Q: The target is HicA, the toxin of an Actinomycetes toxin-antitoxin system: MGQPHLSSHHRRTLQKILDHPVSHNIEWHDVLSLLAEVGTVDERHDGKIRLAIGSASEVIEIPVTKDLDTETVVQLRRILTQAGYGKS

The starting binder is this nanobody: EVQLLESGGGLVQPGGSLRLSCAASGFTFMIYSMSWVRQAPGKGPEWVSGIDSFEGDTYYADSVKGRFTISRDNSKNTLYLQMNSLRAEDTAVYYCARVLGRRLDDFRNMDYRGQGTLVTVSS

Structure prediction before any mutation:
Amino acid sequence: MGQPHLSSHHRRTLQKILDHPVSHNIEWHDVLSLLAEVGTVDERHDGKIRLAIGSASEVIEIPVTKDLDTETVVQLRRILTQAGYGKS
Amino acid sequence: EVQLLESGGGLVQPGGSLRLSCAASGFTFMIYSMSWVRQAPGKGPEWVSGIDSFEGDTYYADSVKGRFTISRDNSKNTLYLQMNSLRAEDTAVYYCARVLGRRLDDFRNMDYRGQGTLVTVSS
């Protein structure tokens, strides 16, 4: 399942997350917009964020800068791939 | 639970100033973009100003540009709107809203808003 019904902006954000090597130009507010469209984003009591897309889920640290660090991008790629995004 | 609480509204004469505050709780404030929206009596909502997540860029509707200043204090989980040179047409209930996305002026991207604070500019 690729990216049906995603806006051009959401598709660009998705492509940035999936691109190799990991980009340092991926901003949290764009990722949050994408995640809100394709799944759910919940804050846990311990200050971490639970992401759920379909049956896939990940727990990430709260971002501390607007550009995401490599570890967070890898986690996003993992959950998006597990949920079926990035197939051609 | 997400909560947004606006304050600082009141009655002011034309040319006056007011500073609105929006206290946020129940979520990590700094990772969300925020907007101010107003609704005059009998009218639909109008976007006023927005600020990107973190210490991001600020944006203004043409009608308030140069008179209003949006800011945020992420350490206090608070959004502000400094309103100067107020005019009668600024009379409205002002709401803060949490925004999901780059288009801070798109109401479809606002998932929570507060109860509002009334600003009355009386000539």

Where do they meet?

A: The site spans the target's helical residues from Trp28 to Glu37, strand residue Glu43 and the loop from Ile62 to Lys66. The nanobody contributes Thr28, Ile31 and Tyr32 from CDR1, Asp52 and Phe54 from CDR2, and Leu100 and Arg102 from CDR3. Numbering runs sequentially along each chain, without an antibody scheme. All structures and binding effects here come from computation, not measurement. Each candidate is made from and compared with the parent, the best design so far.

Q: What happens with leucine in place of Phe54, whose ring rests against the target's Trp28 and Pro63 through Lys66?

A: The candidate is predicted to bind more weakly. Its pose is uncertain, but leucine probably cannot cover that surface as a broad ring does.

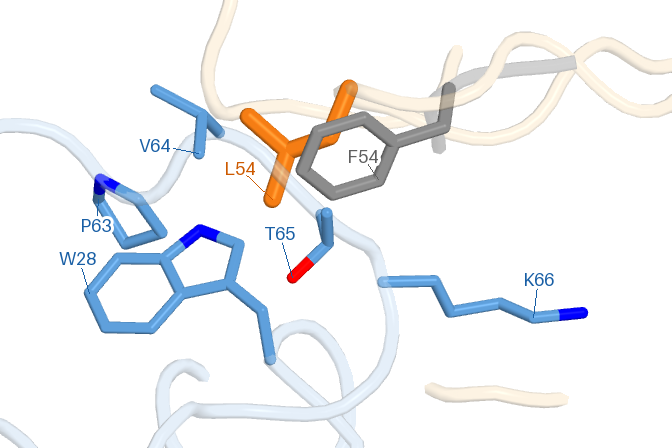
Leucine in place of Phe54 near target Trp28 and Pro63 through Lys66, with the old side chain gray, the new one orange and target residues blue. In every panel, a dashed line is a polar contact in that particular model; a bond that most other predictions lack is treated as absent in the text.

Q: Binder Thr28 hydrogen-bonds to target Glu43 through both backbone and side chain, and touches target Ile62. What about serine in place of Thr28, with isoleucine in place of Phe54?

A: The pair is predicted to be deleterious. No reliable pose emerges. Serine keeps the hydroxyl but drops a methyl, isoleucine lacks the ring, and either loss could matter.

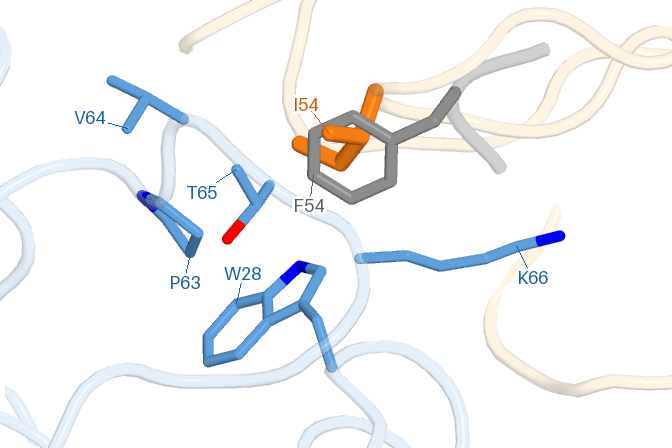
Isoleucine in place of Phe54, beside target Trp28 and Pro63 through Lys66.

Q: And tryptophan in place of Ile31, which touches target Trp28, Ile62 and Pro63 and makes a backbone hydrogen bond to that Trp28?

A: This one is also predicted to bind more weakly. Its placement is unclear, though the indole may be too large for the space isoleucine fills.

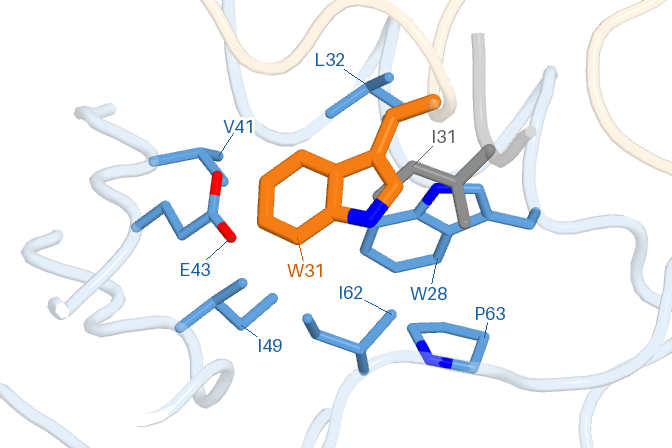
Tryptophan in place of Ile31, among target residues including Trp28, Ile49, Ile62 and Pro63.

Q: Binder Tyr32 leans on target Leu32, while binder Ser53 grazes target His29. What of phenylalanine in place of Tyr32 and tyrosine in place of Ser53?

A: Together they are predicted to be strongly deleterious. Without a dependable pose or single mutations, the lost hydroxyl and the added bulk are both suspects.

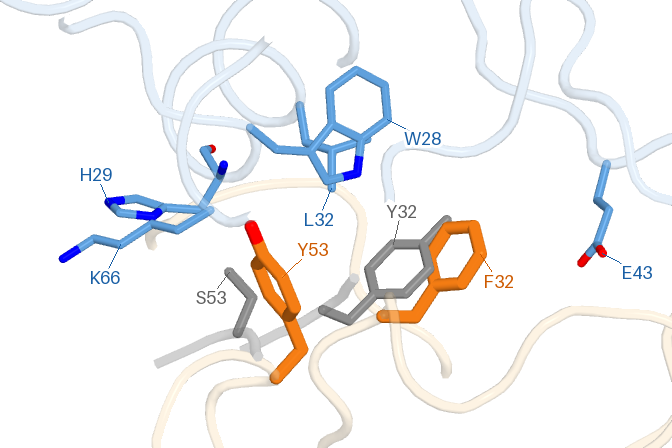
Tyrosine in place of Ser53 and phenylalanine in place of Tyr32, near target Trp28, His29 and Leu32.

Q: How does alanine in place of Thr28 fare, at the contact with target Glu43 and Ile62?

A: It is predicted to bind much more weakly. The new contacts are unresolved, but alanine has no hydroxyl for Glu43 and less surface for Ile62, suggesting that threonine's side chain is an anchor.

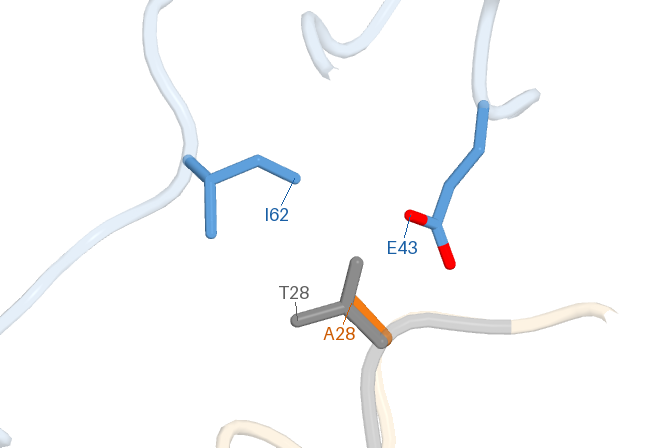
Alanine in place of Thr28, laid onto the parent's pose beside target Glu43 and Ile62.

Q: The binder's Ser33, in CDR1, only brushes target His29. What does glutamine in place of Ser33 do?

A: It is predicted to be neutral, so it is not kept. Glutamine settles against His29, and binder Leu100 reaches target Ala36. Binder Arg102 gains a hydrogen bond to target His9 but loses its salt bridge to target Glu27 and its contacts with His29. The gains and losses may cancel.

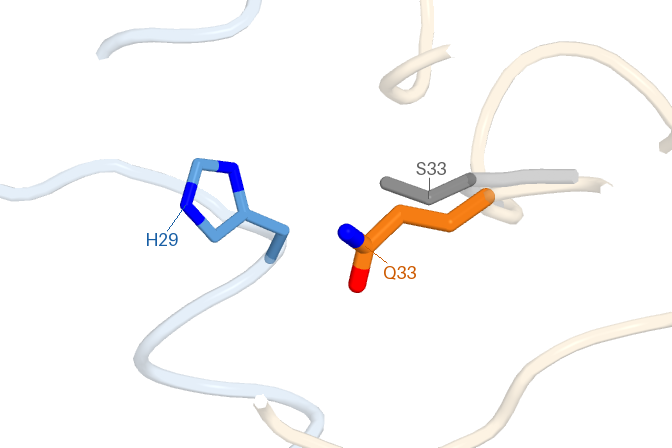
Glutamine in place of binder Ser33, beside target His29.

Q: What about asparagine in place of Thr28, the partner of target Glu43, plus proline in place of Leu100, which touches target Leu32?

A: The combination is predicted to bind more weakly. No clear pose shows why. Asparagine changes the hydrogen-bonding geometry, and proline could distort CDR3.

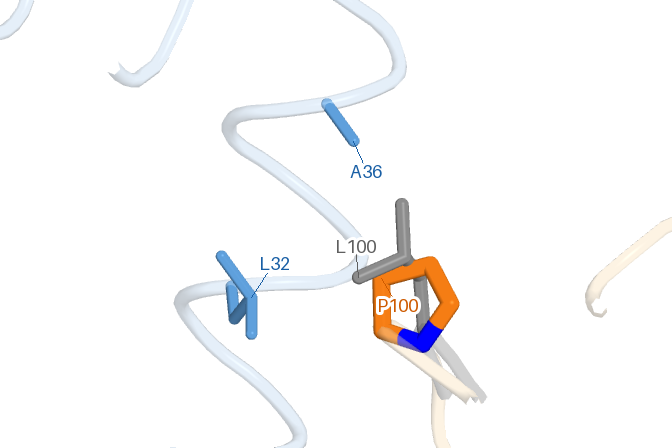
Proline in place of Leu100, laid onto the parent's pose near target Leu32 and Ala36.

Q: Binder Met30, in CDR1, skims target Pro63 and Val64. Suppose tryptophan in place of Met30 accompanies leucine in place of Phe54, along the same target loop?

A: That is predicted to be deleterious, as the leucine is alone. The arrangement is uncertain, but a ring at position 30 apparently does not make up for the one removed at 54.

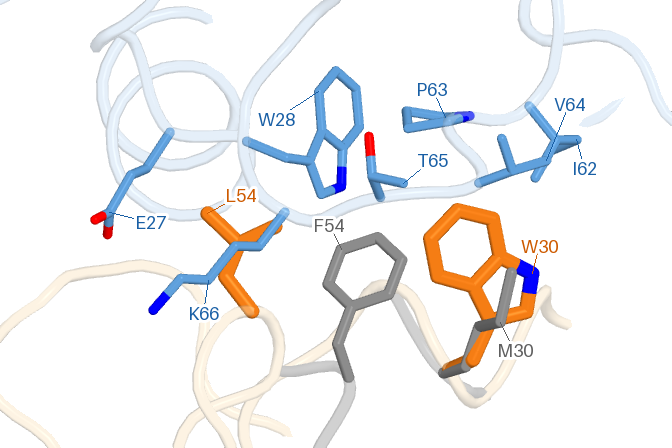
Leucine in place of Phe54 and tryptophan in place of Met30, overlaid on the parent's pose near target Trp28 and Ile62 through Lys66.

Q: And phenylalanine in place of Ile31, against target Trp28, Ile62 and Pro63, with asparagine in place of Ser53, near target His29?

A: This candidate is predicted to bind more weakly. It cannot be placed reliably. Crowding at position 31 would fit the tryptophan result, although asparagine may contribute.

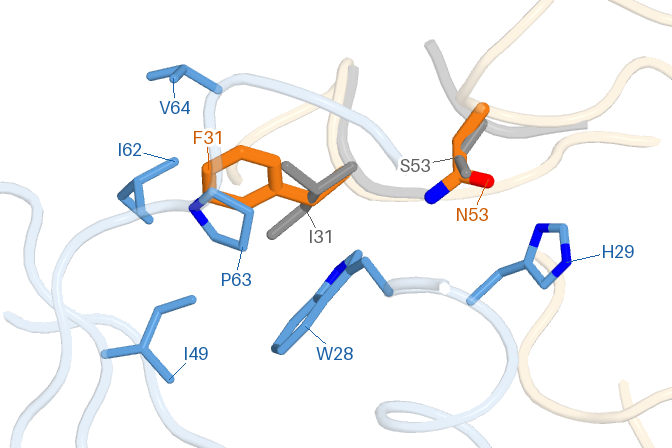
Phenylalanine in place of Ile31 and asparagine in place of Ser53, overlaid on the parent's pose near target Trp28, His29 and Ile62.

Q: Binder Thr28 and Ile31 both touch target Ile62. What happens with valine in place of Thr28 and phenylalanine in place of Ile31?

A: The predicted effect is strongly deleterious. The pose is unsettled, but valine mimics threonine's shape without its hydroxyl, so a lost bond to target Glu43 may compound crowding by the ring.

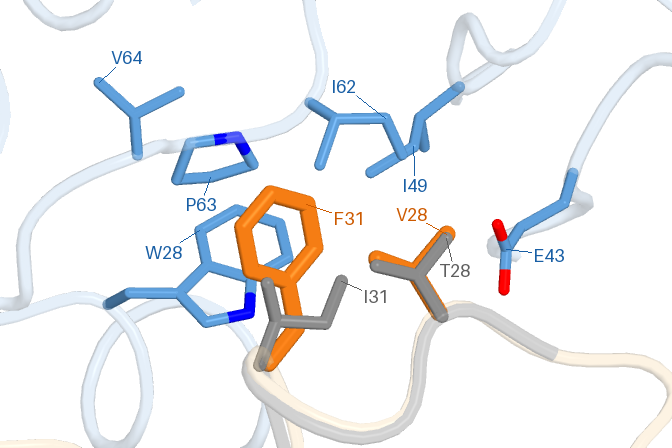
Phenylalanine in place of Ile31 and valine in place of Thr28, laid onto the parent's pose near target Trp28, Glu43 and Ile62.

Q: In CDR3, Gly101 lightly contacts target His29 and Ser33, and Arg103 has no lasting target contact. What about arginine in place of Gly101 and tyrosine in place of Arg103?

A: This candidate is predicted to bind much more tightly and becomes the parent. Arg101 lies along target Ser33 and Ala36, hydrogen-bonds to the Ala36 backbone and forms a salt bridge with target Glu37. Tyr103 finds no steady partner on the target.

Nearby, binder Leu100 gains target Ala36, and binder Arg102 trades target Glu27 and His29 for hydrogen bonds to target His9 and Ser33. A long, positive side chain reaching an acidic residue is a plausible explanation, but the two mutations are not separated, so the credit belongs to the pair.

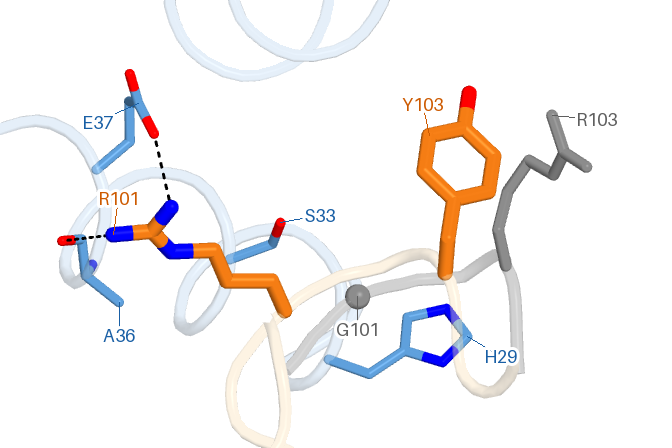
Arginine in place of Gly101 and tyrosine in place of Arg103, with target His29, Ser33, Ala36 and Glu37.

Q: Binder Arg102 now bonds to target His9 and Ser33 and pairs with target Asp30. What does glycine in place of Arg102 do?

A: The mutation is predicted to be strongly deleterious. There is no trustworthy pose, but glycine removes every side-chain contact here and may loosen the loop.

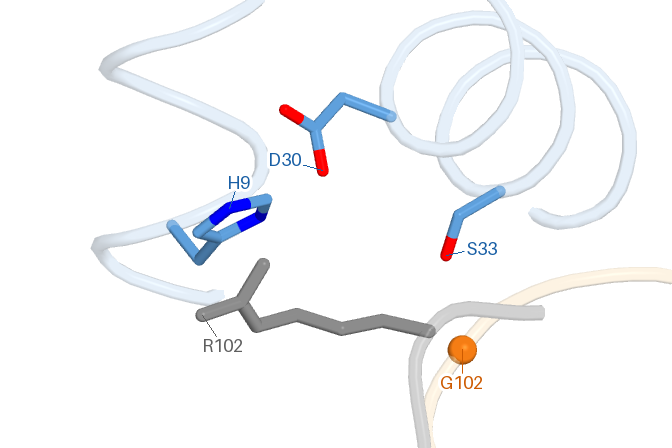
Glycine in place of Arg102, overlaid on the parent's pose with target His9, Asp30 and Ser33.

Q: How about arginine in place of Thr28, which still hydrogen-bonds to target Glu43?

A: It is predicted to bind more weakly. Arginine touches target Glu43 and Ile62, but the hydrogen bonds vanish and no salt bridge replaces them. Geometry seems to matter more here than opposite charge.

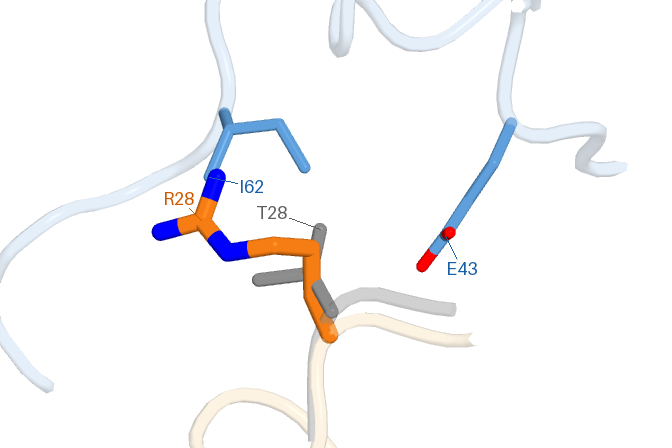
Arginine in place of Thr28, beside target Glu43 and Ile62.

Q: And glutamine in place of Thr28, at that same contact?

A: Much weaker binding is predicted. Its contacts are uncertain. Glutamine can donate hydrogen bonds, but its amide probably sits too far from the backbone to reproduce threonine's.

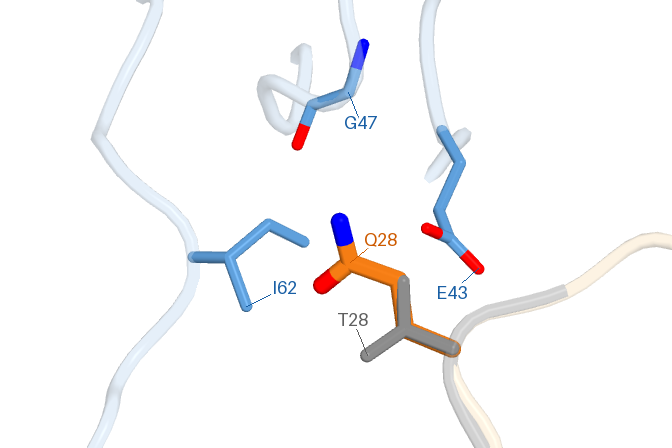
Glutamine in place of Thr28, laid onto the parent's pose near target Glu43, Gly47 and Ile62.

Q: Binder Asp52 rests against target His29. What follows from glycine in place of Asp52, with serine in place of Thr28 beside target Glu43 and Ile62?

A: The pair is predicted to be strongly deleterious. Serine keeps the bonds to Glu43 but loses Ile62, glycine lets go of His29, and binder Arg102 loses its salt bridge to target Asp30. Lost packing at either position could be responsible; preserving the Glu43 bonds is apparently not enough.

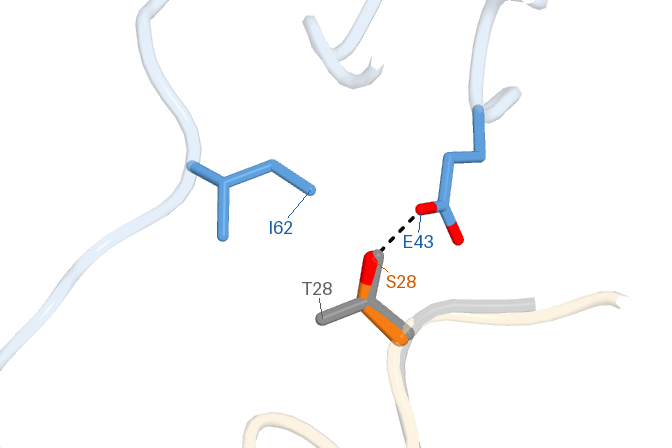
Serine in place of Thr28, beside target Glu43 and Ile62.

Q: What of lysine in place of Thr28, facing target Glu43, plus glutamine in place of Leu100, which covers target Leu32 and Ala36?

A: This candidate is predicted to bind much more weakly. Its pose is unresolved. Lysine may share arginine's poor fit at position 28, while glutamine brings a polar group to a nonpolar patch.

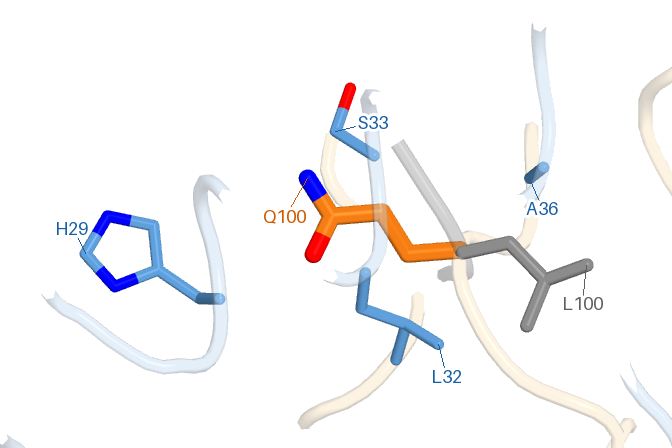
Glutamine in place of Leu100, near target His29, Leu32, Ser33 and Ala36.

Q: What about leucine in place of Asp52, against target His29?

A: That is predicted to be beneficial, and it is carried into the parent. Leucine touches the same histidine, so the contacts alone do not explain the gain. A nonpolar side chain may suit the ring while avoiding the cost of partly burying a charge.

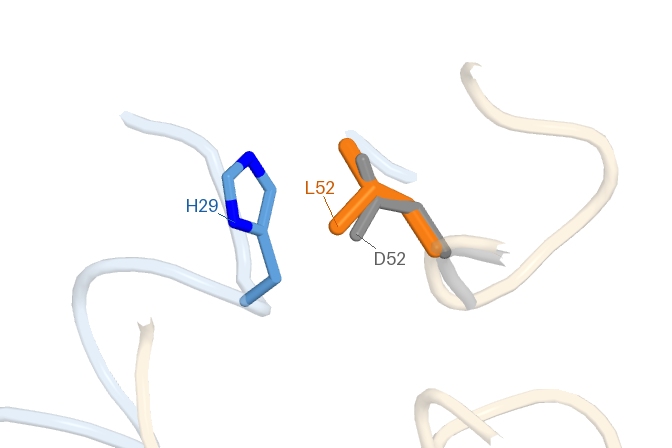
Leucine in place of Asp52, beside target His29.

Q: In this parent, Arg102 touches target His9 and makes a backbone hydrogen bond to target Ser33. What happens with glutamine in place of Arg102?

A: The candidate is predicted to bind more tightly, and the mutation is kept. Glutamine retains those contacts, nestles against Ser33 and adds hydrogen bonds to target His29 and Asp30. Its shorter amide seems to fit this polar cluster better than arginine, while supplying contacts that glycine cannot.

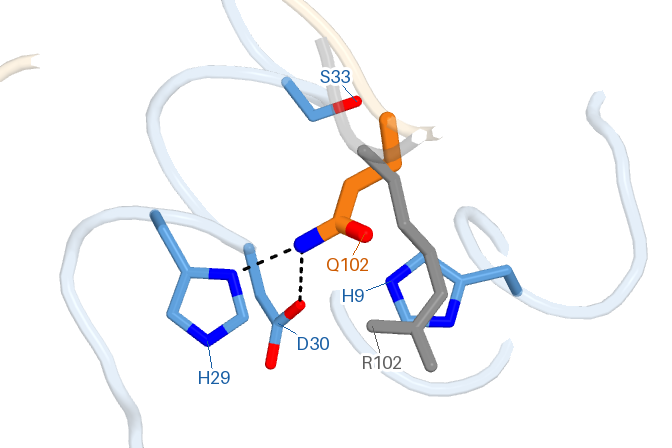
Glutamine in place of Arg102, among target His9, His29, Asp30 and Ser33.

Q: Which design is best overall?

A: The one combining Leu52, Arg101, Gln102 and Tyr103. It is predicted to bind much more tightly than the start, with a confidently modelled interface: EVQLLESGGGLVQPGGSLRLSCAASGFTFMIYSMSWVRQAPGKGPEWVSGILSFEGDTYYADSVKGRFTISRDNSKNTLYLQMNSLRAEDTAVYYCARVLRQYLDDFRNMDYRGQGTLVTVSS

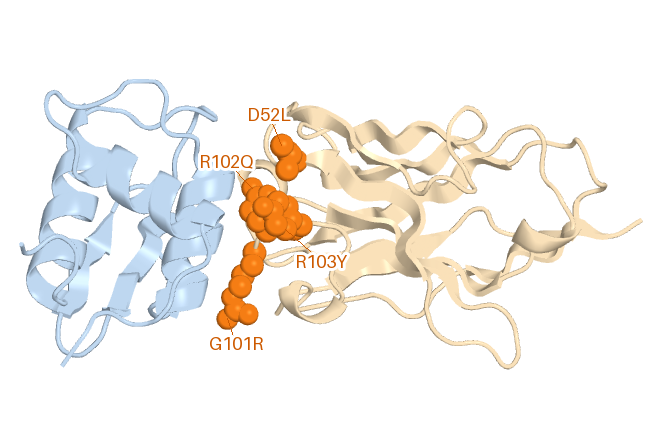
The whole final complex, with the target pale blue, the binder pale orange and side chains that differ from the start as orange spheres.

Q: What does this target want from a binder?

A: In CDR1, the predictions favor threonine at 28, which both bonds to target Glu43 and touches target Ile62, and isoleucine at 31 against target Trp28 and Ile62. Binder Tyr32 covers target Leu32, though it is never varied alone. In CDR2, they favor leucine at 52 against target His29, and an aromatic ring at 54 across target Trp28 and the neighboring loop.

In CDR3, they favor nonpolar Leu100 over target Leu32 and Ala36, positive Arg101 reaching target Glu37, and a neutral amide at 102 for target His29 and Asp30. Tyr103 accompanies Arg101, with its own contribution unknown.

They disfavor trading binder Thr28 for alanine or a long side chain, even a positive one, putting large rings at 31, replacing the ring at 54 with an aliphatic group, and stripping the side chain from 102.